# Stepwise edits to a minibinder against a histidine kinase domain

The target is a signal transduction histidine kinase dimerisation/phosphoacceptor domain-containing protein from Chloroflexota.

Target sequence: MDVIDWTLFMHDQTKLNDFINQYTGKISDDLLHQVGHDIRAQLNNIIGNMQLIKLSLISDDFTDEERDTFIAEVIGAARVIDVIVEAALKTSQ

Starting binder sequence: DQEKALLKAIAQVNEAEDELEEKLREYIENGPNSSYKDLKAILKDFRSQILDIIEDFLEEVEQ

Structure prediction before any mutation:
């Protein structure tokens, strides 16, 4: 599973534009509270899927396909965090 | 071993989350004393921490 390609982040313009639109017009405090909330949602997704990966290593109840899904969710959530940070920085200028 | 790496990654993510919340709270409480440069550093440091944690974790899973 050698598929971590962080450069694909630069090509997710749809998600970037969505976060920029959500953040545009917010004042400084409201923006940072929303950014923090959006990041926390992704961290919870990462933590939950990491726990499922750990469980899949000690339990026979999971298929390899299910474990690959948990890994894809971790990668996807990390990419969304990178998008959130970029959007927050663009809208804070 | 993979299980130890997974537990370490989970702990590192939780620590990074706690640090981000603390830094953002401090940034908001400093109000007019806060600058874009401070916010940029907070967010860039957090992003870097998370990407490193995830990369190290996924490398262990591939083995």
């Amino acid at each position: 599973m050698d598929v971590i390609d962080w450069t694909l982040f630069m090509h997710d313009q749809t998600k970037l534009n969505d976060f920029i639109n959500q953040y545009t017009g917010k004042i400084s405090d409201d923006l940072l509270h929303q950014v923090g909330h959006d990041i926390r949602a992704q961290l919870n997704n990462i933590i939950g899927n990491m726990q499922l990966i750990k469980l899949s290593l000690i339990s026979d109840d999971f298929t390899d396909e299910e474990r690959d899904t948990f890994i894809a969710e971790v990668i996807g959530a990390a990419r969304v965090i990178d998008v959130i940070v970029e959007a927050a920085l663009k809208t804070s200028q | 071993d993979q299980e130890k790496a997974l537990l370490k990654a989970i702990a590192q993510v939780n620590e990074a989350e706690d640090e981000l919340e603390e830094k953002l709270r401090e940034y908001i409480e400093n109000g007019p004393n806060s600058s874009y440069k401070d916010l940029k550093a907070i967010l860039k440091d957090f992003r870097s921490q998370i990407l490193d944690i995830i990369e190290d974790f996924l490398e262990e899973v591939e083995q």

All structures and changes in binding described here are computational predictions, not experimental observations.

## Step 1: L to M at position 43, I to N at 54, E to Q at 55

This variant is inferior by the score to the starting design, which remains the running best. In the binder's second helix, L43 originally rests against target V85 and L89, I54 sits among target I46, V74 and A78, and E55 only grazes the target. The variant has no reliable pose. A polar asparagine in a hydrophobic patch is a plausible cause, but the edits are not tested separately.

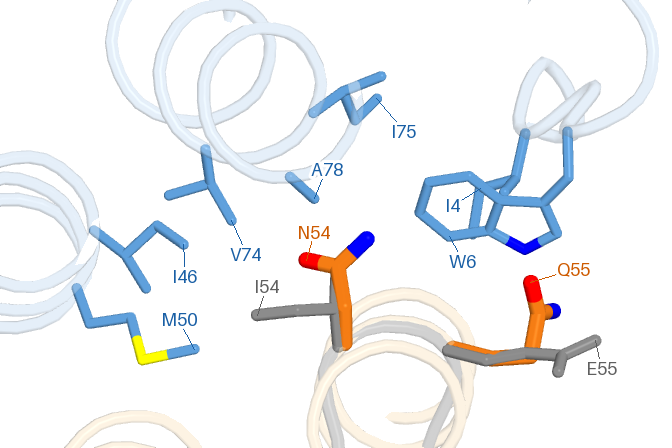
I to N at 54 and E to Q at 55, overlaid on the earlier pose near target W6, I46, V74 and A78, with old side chains gray, new ones orange and target residues blue. Throughout, dashed lines are the polar contacts of just the one model drawn; the discussion ignores those that don't recur across predictions.

## Step 2: Y to R at position 36

Arginine here is inferior by the score and is dropped. Binder Y36, in the second helix, lies against target L89, S92 and Q93 and hydrogen-bonds to Q93. With R36 the binder cannot be placed confidently, perhaps because a flexible, charged chain is a poor substitute for the ring's flat surface.

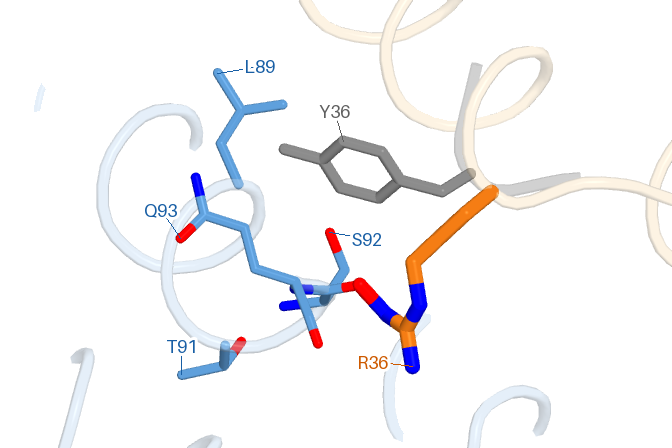
Y to R at 36, with target L89, S92 and Q93.

## Step 3: F to W at position 46

By the score, the tryptophan variant is inferior, and the running best stands. Binder F46 reaches from the second helix to target I39, L43 and I81. Tryptophan is also aromatic, yet yields no dependable complex, suggesting that this site lacks room for a larger ring system.

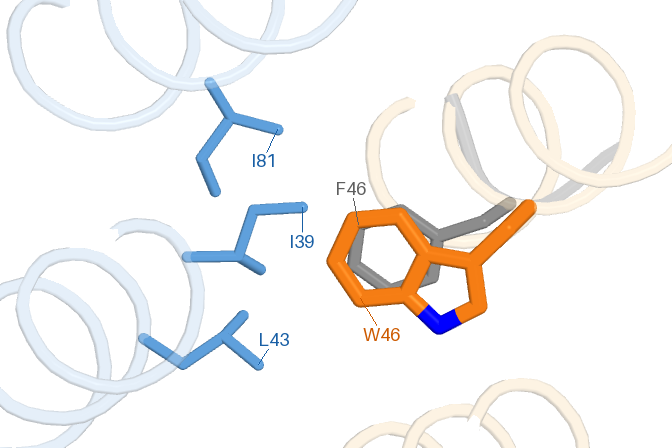
F to W at 46, with target I39, L43 and I81.

## Step 4: I to R at position 10

The edit proves inferior by the score and is set aside. Binder I10, in the first helix, contacts target M50 and Q51, whereas the pose with R10 is uncertain. A charge beside methionine probably replaces useful nonpolar packing with a cost in lost hydration.

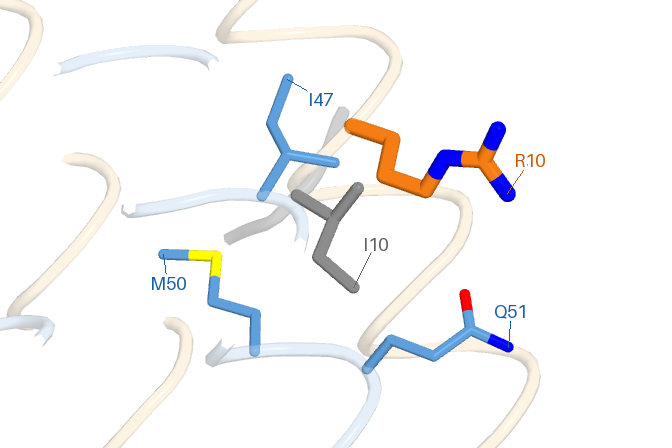
I to R at 10, with target I47, M50 and Q51.

## Step 5: Y to N at position 36, L to E at 39, L to Y at 43

Together these edits are inferior by the score, and none is kept. They remove the binder's Y36 ring, put a charge where its L39 meets target L32, and enlarge the side chain facing target V85 and L89. No trustworthy pose results. Any of the three could disturb this largely hydrophobic region.

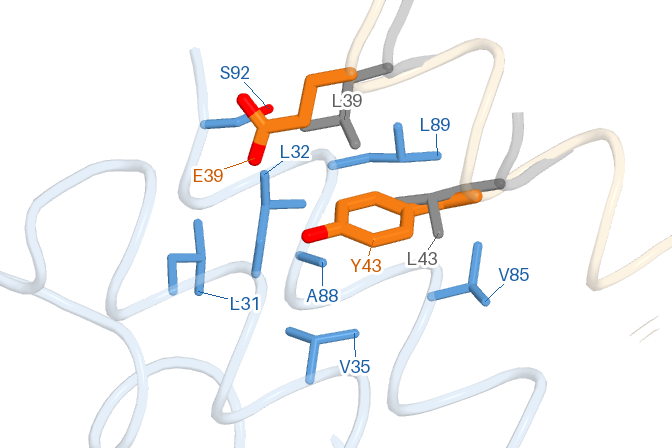
L to Y at 43 and L to E at 39, with target L32, V35, V85 and L89.

## Step 6: E to Q at position 17, Y to K at 36, I to F at 54

The combination is inferior by the score, so the starting design stays. Binder E17 forms a salt bridge with target R40 that neutral glutamine cannot reproduce. Lysine removes the ring at binder position 36, and phenylalanine may crowd target I46, V74 and A78. The complex is not confidently modelled, and no single edit can be blamed.

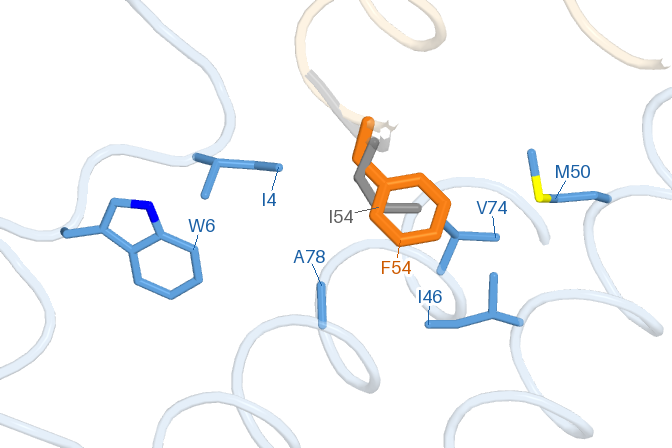
I to F at 54, with target I46, V74 and A78.

## Step 7: L to S at position 24

Serine is superior by the score, and this design becomes the running best. Binder L24, in the first helix, has no consistent target contact, and S24 merely brushes target L32. So light a touch does not explain the gain, although a smaller side chain might let the helices settle differently.

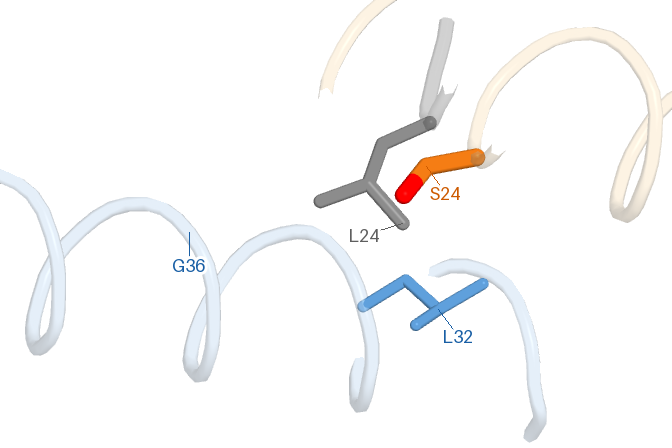
L to S at 24, with target L32 and G36.

## Step 8: L to V at position 58

This edit is far superior by the score and is carried forward with S24. Near the end of the binder's second helix, both leucine and valine touch target I75, so the contact changes lie elsewhere. Binder L6, I10 and S24 gain packing against target I53, M50 and L32, respectively. Meanwhile, binder I10 leaves target I47, binder V13 leaves target L43, and binder E3 loses its salt bridge to target K54. The shorter side chain seems to allow a better seating of the whole binder.

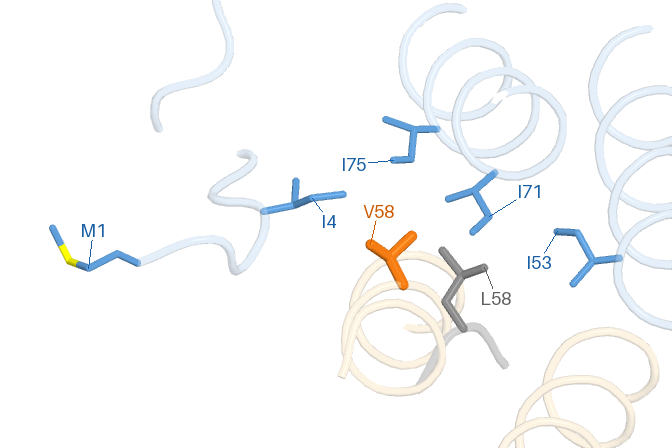
L to V at 58, with target I4, I71 and I75.

## Step 9: Y to W at position 27, K to T at 44, R to Q at 47

The result is far inferior by the score and is discarded. Binder W27 still lies on target S28 and L32 but lacks tyrosine's hydrogen bond to S28. Binder T44 hardly reaches target L89, which K44 contacts. Binder R47 forms salt bridges with target D82 and E86, whereas Q47 offers a hydrogen bond to D82 while keeping the packing. Binder Y36 also shifts from target S28 to L89. The lost charge pairing may matter most, though it is not isolated.

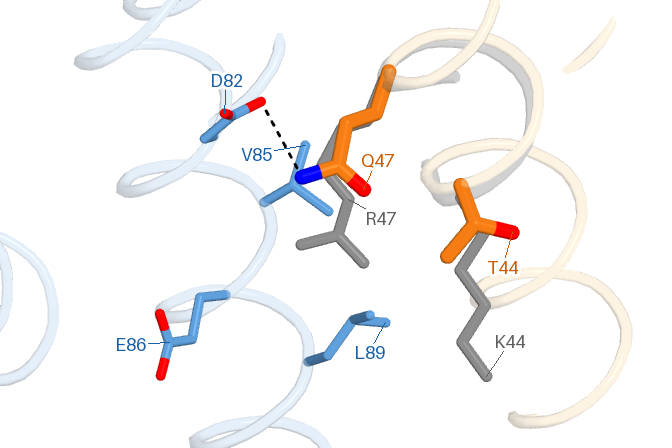
R to Q at 47 and K to T at 44, with target D82, V85, E86 and L89.

## Step 10: E to T at position 21

Threonine is about level by the score and is not adopted. The salt bridge from binder E21, in the first helix, to target R40 becomes a hydrogen bond. A neutral polar partner apparently serves about as well here.

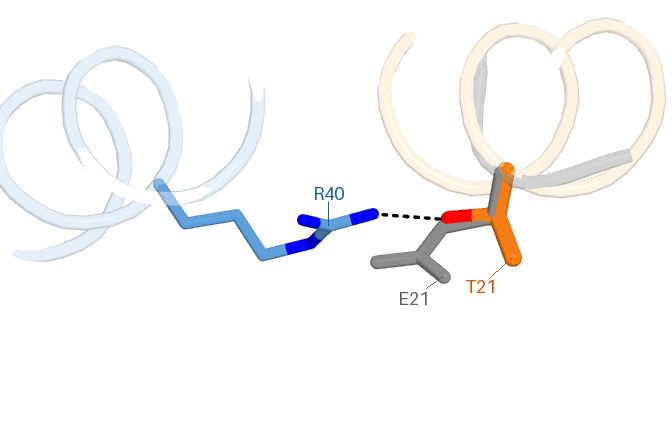
E to T at 21, with target R40.

## Step 11: E to L at position 62

The score hardly moves, and the running best is unchanged. Binder E62, near the C terminus, skims target I71 and I75, while L62 settles against target V3 and I71. Added hydrophobic contact at this edge brings no clear gain in predicted binding.

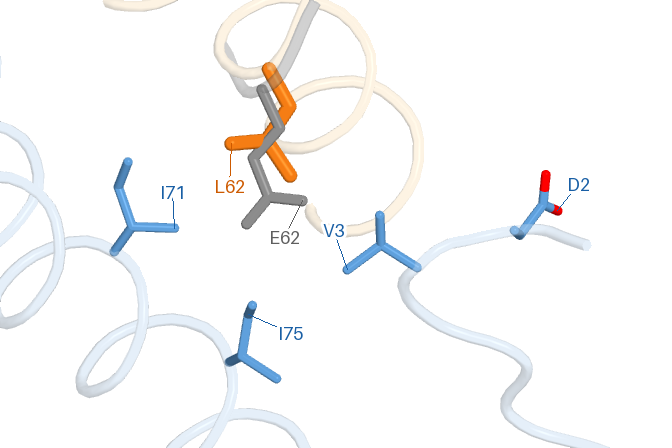
E to L at 62, with target V3, I71 and I75.

## Step 12: Q to K at position 2, L to V at 6, F to L at 46

The three edits are jointly superior by the score and enter the running best. Binder K2 keeps glutamine's contact with target L57. Binder V6 retains target M50 and K54 but gives up I53, and binder L46 keeps only I39 of the phenylalanine's three target partners. In return, binder V13 gains target L43 and M50, and binder E17 comes to rest against target R40. Smaller side chains may let the first helix approach more closely. That would agree with the outcome for tryptophan at 46, but credit belongs to the set.

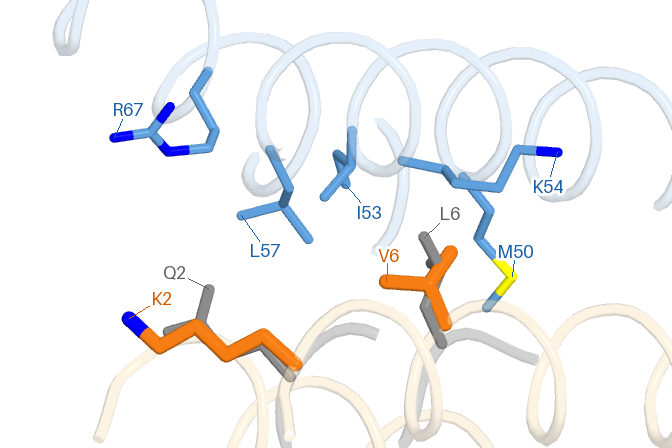
L to V at 6 and Q to K at 2, with target M50, I53, K54 and L57.

## Step 13: N to R at position 14

Arginine is comparable by the score and is not retained. It turns the faint contact between binder N14, in the first helix, and target I47 into proper packing. Elsewhere, binder E55 approaches the like-charged target D2, and binder L51 loses a backbone hydrogen bond to target W6. These effects may cancel.

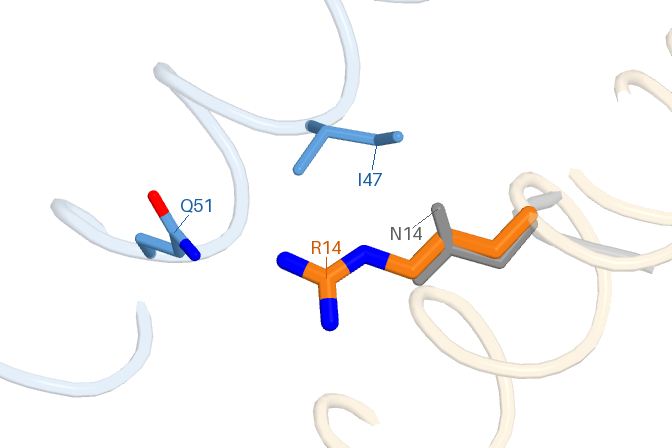
N to R at 14, with target I47 and Q51.

## Step 14: A to L at position 9, I to L at 28, R to H at 47

By the score this variant is far inferior, and it goes no further. Binder A9 sits against target M50, where leucine may be too bulky, while binder I28 only grazes target D29. Histidine, shorter than arginine and mostly neutral, is unlikely to preserve the salt bridges from binder position 47 to target D82 and E86. No confident placement emerges. The echo of step 9 implicates R47 without proving its role.

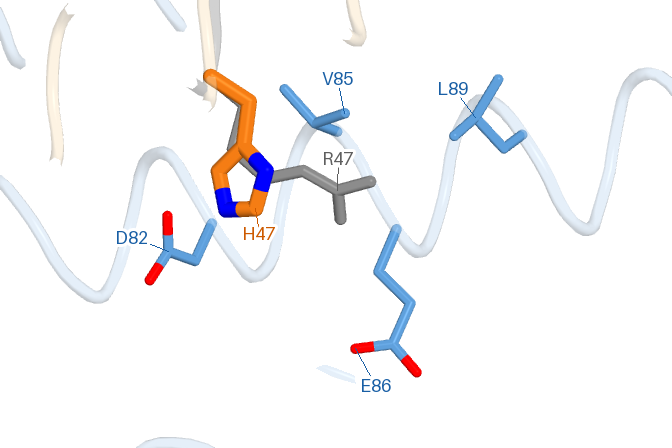
R to H at 47, with target D82, V85 and E86.

## Step 15: L to F at position 51

The two designs are roughly equal by the score, so leucine stays. Binder L51, in the second helix, contacts target W6 and A78, and phenylalanine extends this to D82. Binder E55 gains packing and a hydrogen bond with target W6, but binder I54 loses target A78. The ring appears to be accommodated without net benefit.

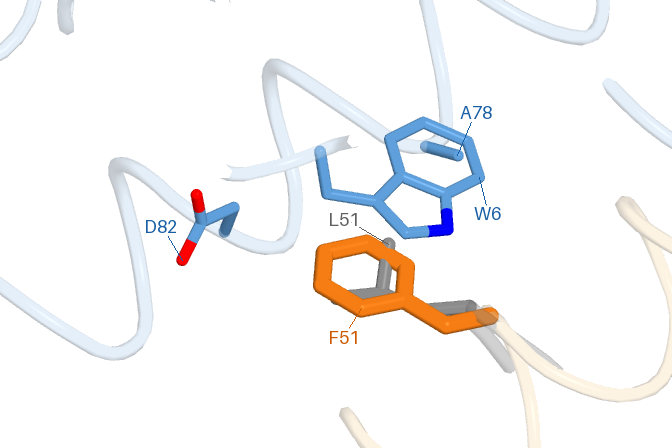
L to F at 51, with target W6, A78 and D82.

## Step 16: K to E at position 44

Reversing the charge leaves the score essentially unchanged, and lysine is kept. Both binder side chains lie against target L89, suggesting that their carbon stems matter more than their charges. Binder Y27 and Y36 lose hydrogen bonds to target S28, while binder I28 and Y36 gain contacts with target H33 and L89, respectively.

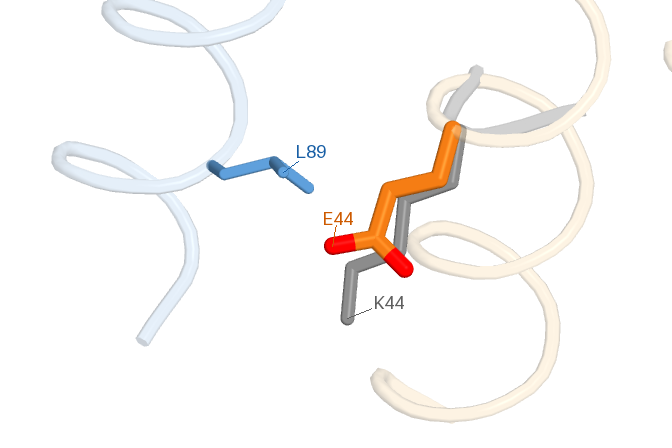
K to E at 44, with target L89.

## The resulting design

The overall best design comes from step 12. It carries K2, V6, S24, L46 and V58, has a confidently predicted interface, and is far superior by the score to the start.

Final binder sequence: DKEKAVLKAIAQVNEAEDELEEKSREYIENGPNSSYKDLKAILKDLRSQILDIIEDFVEEVEQ

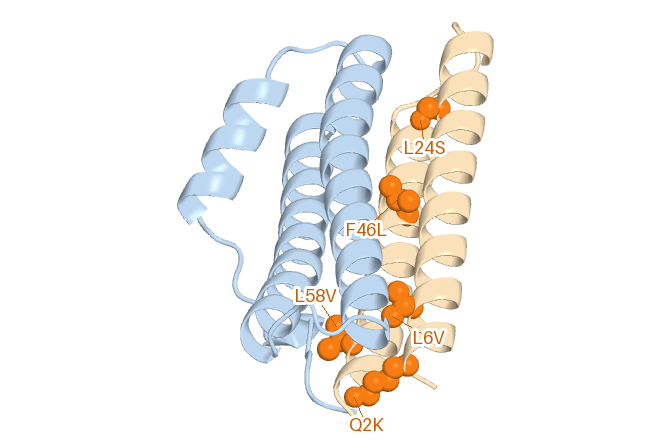
The whole final complex, with the target pale blue, the binder pale orange and side chains that differ from the start as orange spheres.

## What the target wants from a binder

The predictions favor a hydrophobic face of modestly sized side chains. On the binder's first helix, V6, A9, I10 and V13 gather around target M50. On the second, L39, L43, L46, I50, L51, I54, F57 and V58 cover a strip running from target L32 to I75. Smaller residues are favored at binder positions 24 and 58, and at 6 and 46 as part of a joint edit.

Among the binder's polar groups, the predictions support keeping tyrosine at 36 and, less directly, arginine at 47, opposite target D82 and E86. Binder positions 14, 21, 44, 51 and 62 tolerate the substitutions tried, but extra contacts alone do not improve predicted binding.

The edits to avoid in the binder are arginine at 10 or 36 and tryptophan at 46. Combined edits also counsel caution about a charge at 39, bulk at 9, and replacing L43 or I54.